Reshaping a nanobody against Salmonella YigZ

The starting design is a 126-residue nanobody that the model cannot place with confidence anywhere on its target, the IMPACT family protein YigZ from Salmonella enterica. Every structure and binding verdict here is computed, and none has been checked by experiment.

The target, possibly a single domain of the protein: MNQALRQLATQRKTPLTEYTLQCEYGQLAGIEALLGQFAGKIVSSDYQASVRLRVALPFAHVNVFSTKLADFSRGSLQLLAIEE

The starting nanobody: QVQLQESGGGLVQAGGSLRLSCAASERARRLLAMGWFRQGPGKEREFAAAINWAGGSTYYADSVKGRFTISRDNDKNTVYLQMNSLKPDDTAVYYCAASRYFLTGGYYDEEKYNYWGQGTQVTVSS

This is the structural model for those sequences.
């Protein structure tokens, strides 16, 4: 068990809010593309039987991004607030 | 720690209205949605309404659509349930609940809701 989770910090000026997302390996490219459309990014990844992502995007985009994420995945992908 | 406090319950005649409120002790990053469930006499608890915190998208049980309206005040960490055209079948304990999920599906599933209030009684007389 391990995962290289270090991703370089963004230098963006717009504040980003972080969330977690559980997905399948085949969904990674689509999720990354969607994040890019909404000024978001993958902050870290934990690769196990499936993938647990920490993602970041502007709060103002969360609703539309989440809707498109559900459309992309036929409803199986949902953003989860970070505990803490 | 997130704590939820309902208010606004009471006795009302059929056809009347009530507004329920649910104040969250903390809105923070831990909450992405809030909603209302209800449990009538001799029934299992059931979904009534939910709202996502970002963008305000809403969901309703078929039994309350057109009569109930959920809304939020992000500055006060509060959600409201405006209940109009009340019927005796609306008699229940109404529970506020909060979710760490942004609800795009499964909004009726109690397992999606991480925090629960104590409930407030609504009684609709004929």
């Amino acid at each position: 068990m391990n995962q290289a989770l270090r991703q370089l910090a963004t230098q963006r000026k717009t504040p980003l809010t972080e969330y977690t997302l559980q997905c399948e390996y085949g969904q990674l490219a689509g999720i990354e593309a969607l994040l890019g459309q909404f000024a978001g990014k993958i902050v870290s990844s934990d690769y196990q039987a499936s993938v647990r992502l920490r993602v970041a995007l502007p709060f103002a985009h969360v609703n539309v991004f989440s809707t498109k994420l559900a459309d992309f995945s036929r409803g199986s992908l949902q953003l989860l607030a970070i505990e803490e | 720690q997130v704590q939820l406090q309902e208010s606004g319950g009471g006795l009302v005649q059929a056809g009347g209205s009530l507004r329920l409120s649910c104040a969250a002790s903390e809105r923070a990053r831990r909450l992405l949605a809030m909603g209302w469930f209800r449990q009538g006499p001799g029934k299992e608890r059931e979904f009534a309404a939910a709202i996502n915190w970002a963008g305000g998208s809403t969901y309703y049980a078929d039994s309350v659509k057109g009569r109930f309206t959920i809304s939020r005040d992000n500055d006060k960490n509060t959600v409201y349930l405006q209940m109009n055209s009340l019927k005796p079948d609306d008699t229940a304990v109404y529970y506020c609940a909060a979710s760490r999920y942004f609800l795009t599906g499964g909004y009726y599933d109690e397992e999606k809701y991480n925090y629960w209030g104590q409930g407030t009684q609504v009684t609709v007389s004929s």

Numbering runs sequentially along each chain, without an antibody scheme. Every replacement is in one of the nanobody's binding loops, CDR1, CDR2 or CDR3, and is made on the best design so far.

What happens on changing glycine 55 to glutamine in CDR2? With no settled pose, the glycine has no known partner. Computed binding goes down. The complex remains uncertain, so contacts cannot say why.

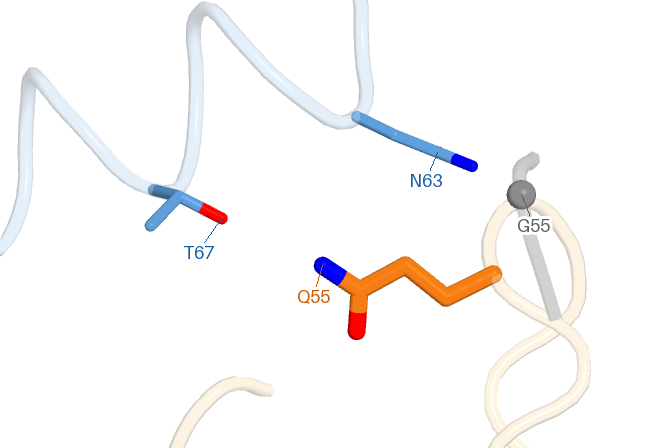
Glycine 55 to glutamine near target Asn63 and Thr67, with the old side chain gray, the new one orange and target residues blue. Throughout, dashed lines are the polar contacts of just the one model drawn; the description keeps to bonds found in a majority of the models.

How about phenylalanine 102 to proline, at a CDR3 position also lacking defined contacts? By the model, this design is less likely to bind, and again no pose emerges. Proline restricts the backbone and has no amide hydrogen to donate, either of which could hinder the loop.

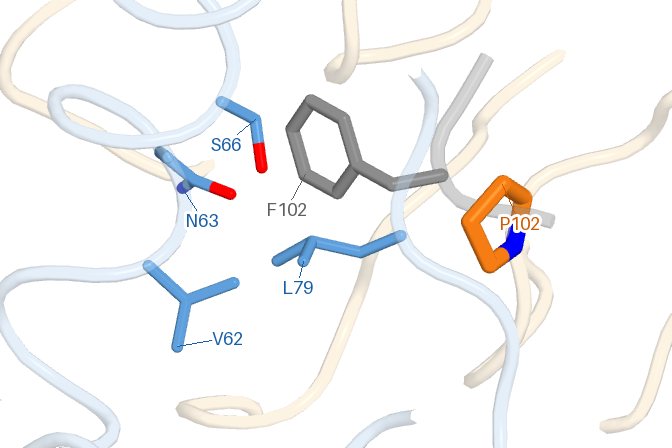
Phenylalanine 102 to proline, with target Val62, Asn63, Ser66 and Leu79.

Next door, what does tyrosine 101 to aspartate do? The tyrosine has no reliable contacts to go on. A weaker binder is expected. Trading an aromatic ring for a short, negative side chain leaves the placement unresolved, and the starting design stays.

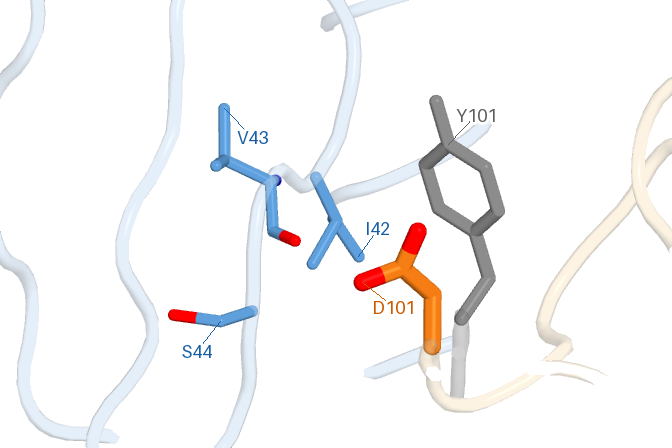
Tyrosine 101 to aspartate near target Ile42, Val43 and Ser44, with the old binder laid onto the new pose.

And glycine 105 to arginine, another CDR3 position without a known partner? Computed binding goes up, making this the best design so far. A pose now appears, with Arg105 forming a salt bridge to the target's helical Asp71 and lying against its Arg74 and Gly75. The charge pair probably gives the loop an anchor that glycine could not supply.

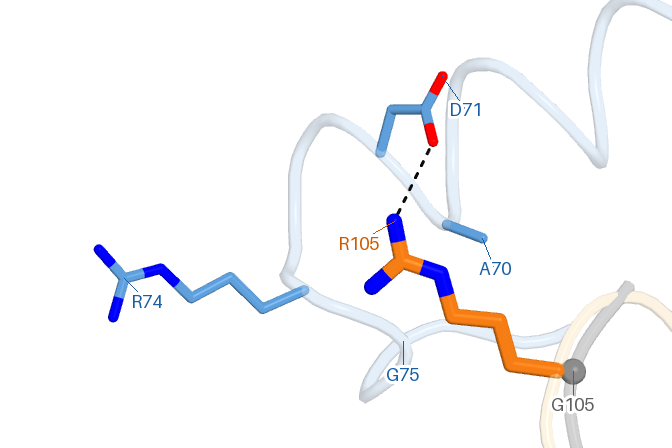
Glycine 105 to arginine beside target Ala70, Asp71, Arg74 and Gly75, with the old binder laid onto the new pose.

What comes of serine 57 to glycine in CDR2, where the serine only grazes the target's Asn63? The model finds binding less likely. The pose becomes uncertain again, perhaps because glycine loosens the loop; so faint a contact explains little.

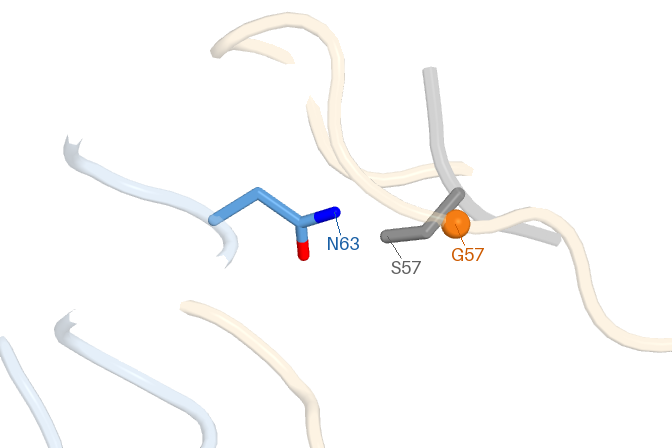
Serine 57 to glycine, with target Asn63.

What if arginine 30 to isoleucine is paired with serine 57 to glutamine? Arg30, in CDR1, has a salt bridge to the target's terminal Glu84, while Ser57 brushes its Asn63. Computed binding falls sharply. No dependable pose survives. Losing the charge pair is a plausible cause, though the glutamine may contribute.

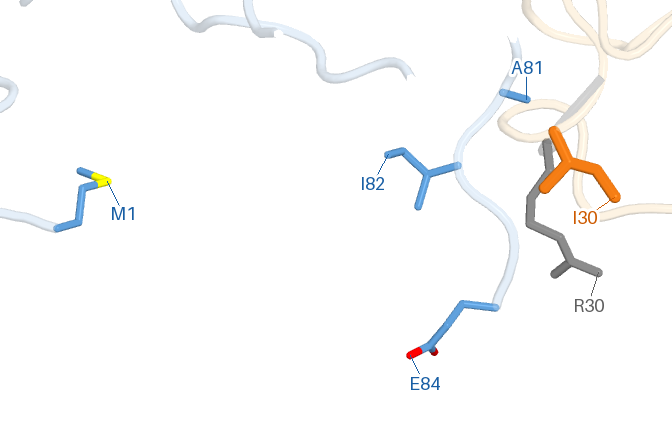
Arginine 30 to isoleucine, with target Met1, Ala81, Ile82 and Glu84.

How does phenylalanine 102 to valine fare? The ring rests on the target's Val62, Asn63 and Ser66, and the backbone hydrogen-bonds to that of its Leu79. This design is expected to be a stronger binder, and valine is kept.

Val102 holds the backbone bond and nestles among the target's Tyr19, Val62, Ser66 and Leu79. Some packing elsewhere is lost, but the nanobody's Asn52 and Thr104 gain hydrogen bonds to the target's Asn63 and Thr67, respectively. A compact, branched side chain seems to let the loops seat better. The backbone bond may also explain the earlier result with proline, which is compact but cannot donate one.

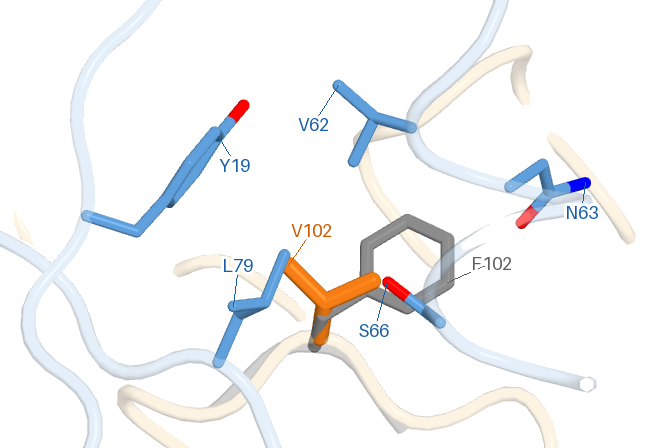
Phenylalanine 102 to valine among target Tyr19, Val62, Asn63, Ser66 and Leu79.

What about tyrosine 101 to phenylalanine together with threonine 104 to isoleucine? Tyr101 lies on the target's Gln78 and Leu80. Thr104 touches its Asn63 and hydrogen-bonds to Thr67, including the backbone. The pair lowers computed binding. Phe101 keeps the same partners, whereas Ile104 leans on the target's Ser66 and Thr67 without hydrogen bonds, and Val102 loses touch with target Tyr19. The missing threonine hydroxyl is the likelier culprit, though this design cannot separate the two.

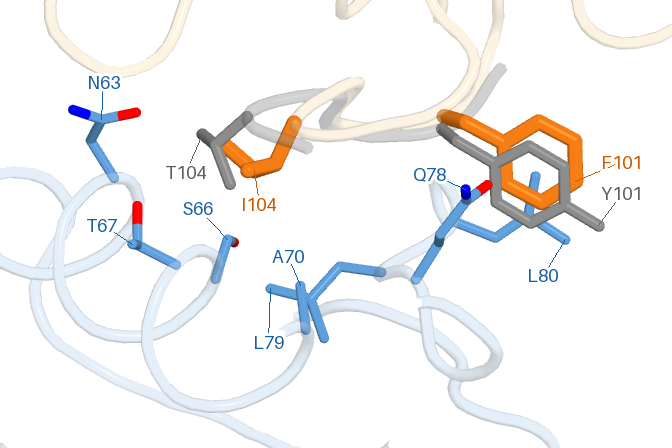
Threonine 104 to isoleucine and tyrosine 101 to phenylalanine, with target Ser66, Thr67, Gln78 and Leu80.

Where do leucine 31 to valine and serine 57 to tryptophan lead? Leu31, in CDR1, has no lasting contact, and Ser57 now hydrogen-bonds to the target's Asn63. Binding becomes more likely, by the model, and both replacements carry forward. Val31 still has no steady partner, while Trp57 spreads over Asn63 and Val64 on the target's helix. That broad ring may be worth more than the serine's bond, but an indirect effect of the valine remains possible.

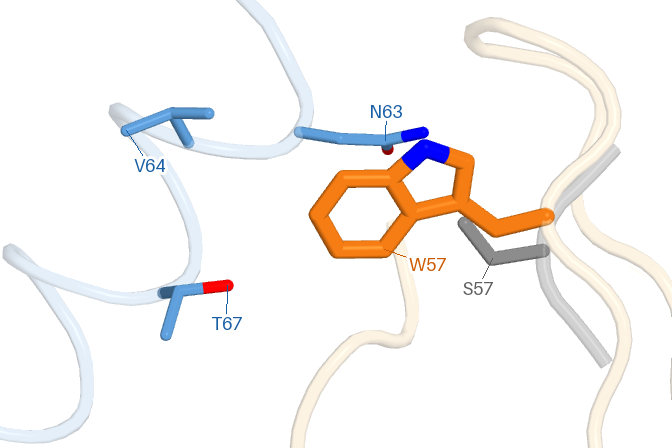
Serine 57 to tryptophan, with target Asn63, Val64 and Thr67.

What follows from leucine 103 to glycine, given that this CDR3 leucine only skims the target's Gln78? A much weaker binder is predicted. The model can no longer place the nanobody reliably. Target contacts hardly account for this, so the leucine may instead hold the loop in shape.

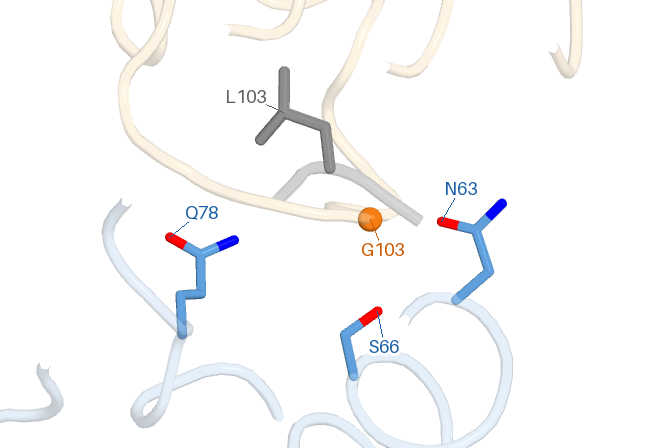
Leucine 103 to glycine, with target Asn63, Ser66 and Gln78.

And threonine 104 to tyrosine? The threonine still sits against the target's Asn63 and hydrogen-bonds to its Thr67. Computed binding drops steeply. Tyr104 lies on the target's Thr67 and Ala70 but makes no hydrogen bond, and extra packing by Trp57 and Arg100 does not compensate. Taken with the isoleucine design, this suggests the site needs a hydroxyl close to the backbone, which tyrosine holds too far out.

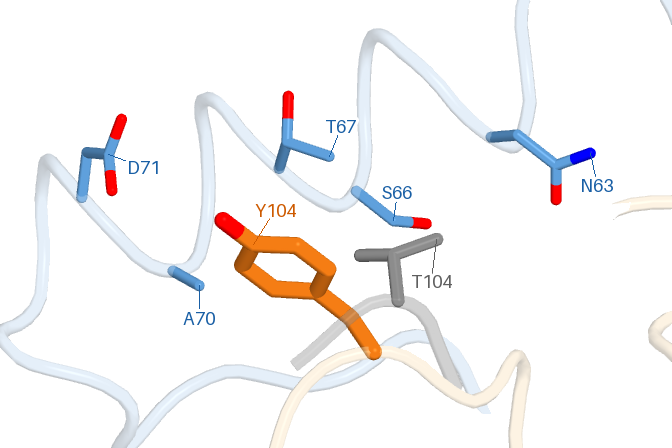
Threonine 104 to tyrosine, with target Asn63, Thr67 and Ala70.

What do tryptophan 57 to asparagine and tyrosine 101 to arginine do together? The tryptophan covers the target's Asn63 and Val64, and the tyrosine its Gln78 and Leu80. By the model, the result is far less likely to bind. The pose is lost. Both aromatic contacts change at once, so this design alone cannot assign the blame.

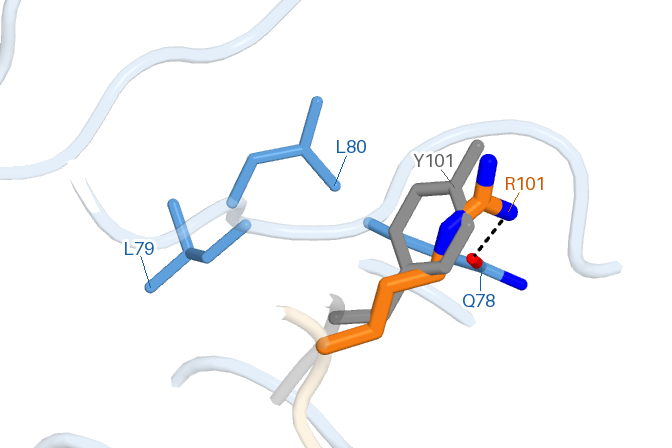
Tyrosine 101 to arginine, with target Gln78, Leu79 and Leu80.

How do leucine 32 to isoleucine and arginine 100 to tyrosine play out? Leu32, in CDR1, presses against the target's Tyr19 and Ala81. Arg100, in CDR3, rests on its Leu80, hydrogen-bonds to the Ala81 backbone and forms a salt bridge with Glu83. The expected binder is much weaker.

Ile32 scarcely reaches its partners. Tyr100 keeps the Leu80 packing and the backbone-to-backbone bond, but loses the salt bridge and the side-chain bond to Ala81. The nanobody's Ala54 and Lys112 also lose hydrogen bonds. Poorer shape at 32 and lost charge at 100 could both matter.

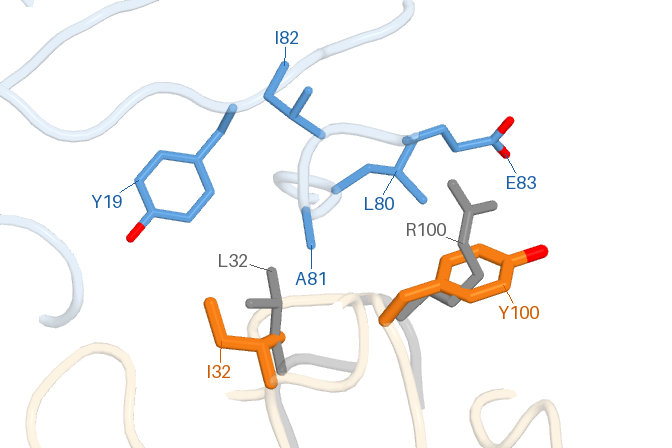
Arginine 100 to tyrosine and leucine 32 to isoleucine, with target Tyr19, Leu80, Ala81 and Glu83.

What of glycine 55 to asparagine with tyrosine 101 to phenylalanine? Gly55 lightly touches the target's Phe59 and Asn63, and Tyr101 lies on its Gln78 and Leu80. There is a large fall in computed binding, and no clear pose remains. Phe101 kept its contacts earlier, and glutamine at 55 also fared poorly, so CDR2 may need a backbone bend that glycine makes most easily. The lost tyrosine hydroxyl could still play a part.

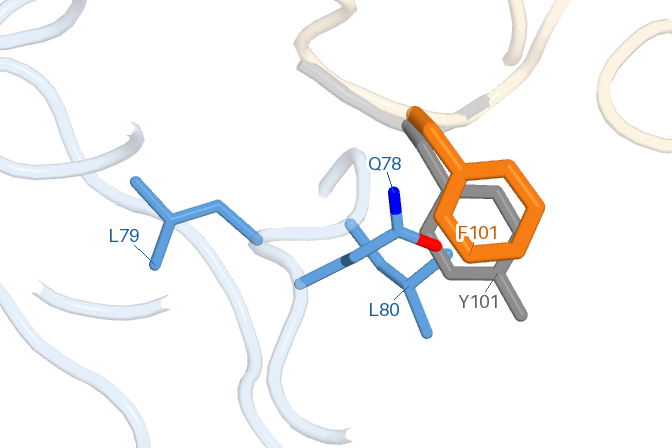
Tyrosine 101 to phenylalanine, with target Gln78, Leu79 and Leu80.

What happens when alanine 54 to isoleucine accompanies tyrosine 101 to arginine? Ala54, in CDR2, touches the target's Val62 and hydrogen-bonds through its backbone to Asn63, while Tyr101 rests on target Gln78 and Leu80. The model rates this design more likely to bind, and it becomes the best so far.

Ile54 keeps the bond and reaches across the target's Phe59, Val62 and Asn63, apparently filling a largely hydrophobic patch. Arg101 preserves the tyrosine's packing and hydrogen-bonds to Gln78, as the nanobody's Lys112 gives up its own bond there. Neither replacement can claim the gain alone. Still, arginine is workable here, which points toward the loss of Trp57 as the trouble in its earlier pairing.

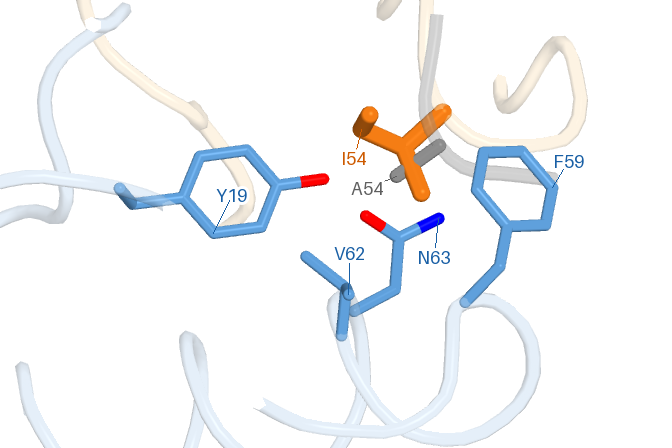
Alanine 54 to isoleucine, with target Tyr19, Phe59, Val62 and Asn63.

How about tryptophan 57 to tyrosine with arginine 105 to glycine? Trp57 lies against the target's Asn63, and Arg105 touches its Ala70 and pairs with Asp71. Computed binding goes down a long way. The pose dissolves, as might be expected from undoing the replacement that first produced one, although the smaller ring at 57 may add to the loss.

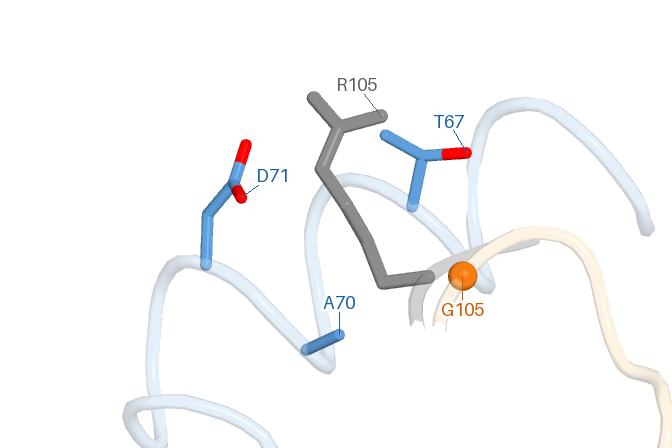
Arginine 105 to glycine, with target Thr67, Ala70 and Asp71.

And arginine 101 to histidine with arginine 105 to asparagine? Arg101 lies along the target's Gln78 and Leu80, bonding to the former, and Arg105 holds the salt bridge to its Asp71. This is expected to be a far weaker binder, and the model finds no firm placement. Both new side chains are shorter and largely uncharged, so they probably cannot stand in for the arginines.

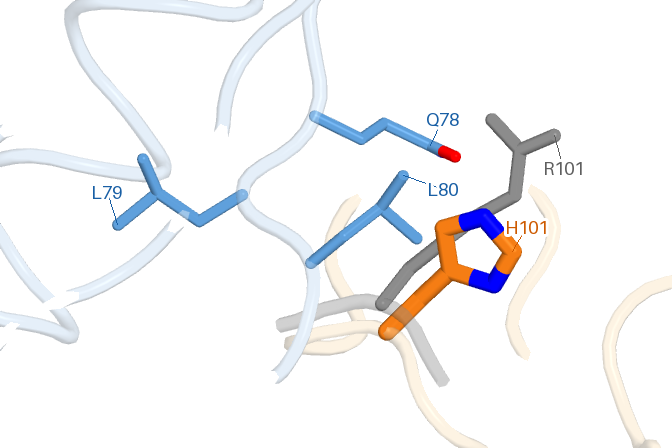
Arginine 101 to histidine, with target Gln78, Leu79 and Leu80.

The best design overall carries Val31, Ile54, Trp57, Arg101, Val102 and Arg105. It has a confidently modelled interface and is predicted to be far more likely to bind than the start.

Its sequence: QVQLQESGGGLVQAGGSLRLSCAASERARRVLAMGWFRQGPGKEREFAAAINWIGGWTYYADSVKGRFTISRDNDKNTVYLQMNSLKPDDTAVYYCAASRRVLTRGYYDEEKYNYWGQGTQVTVSS

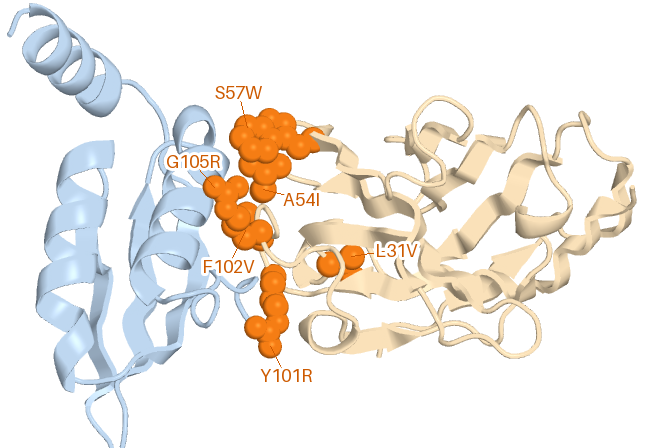
The final complex, with the target pale blue, the nanobody pale orange and side chains that differ from the start as orange spheres.

The predictions favor a binder that spans the target's helix from Phe59 to Asp71 and its loop from Gln78 to Glu83. In CDR3, they favor a long, positive side chain at 105 for Asp71, a small hydroxyl-bearing one at 104 for Thr67, and a compact hydrophobic one at 102 between Tyr19, Val62 and Leu79. The backbones at 100 and 102 pair with the target's Ala81 and Leu79, while arginines at 100 and 101 reach its Glu83 and Gln78.

Beyond CDR3, the favored design sets Leu32 against the target's Tyr19 and Ala81, puts branched hydrophobic bulk at 54 against its Phe59 and Val62, and surrounds its Asn63 with a hydrogen bond from Asn52 and the broad ring of Trp57. The predictions argue against proline at 102, aspartate at 101, glycine at 57 or 103, bulk at 104 and, less firmly, replacing Gly55. Both designs that give up Arg105 lose their pose, so its salt bridge looks especially worth keeping.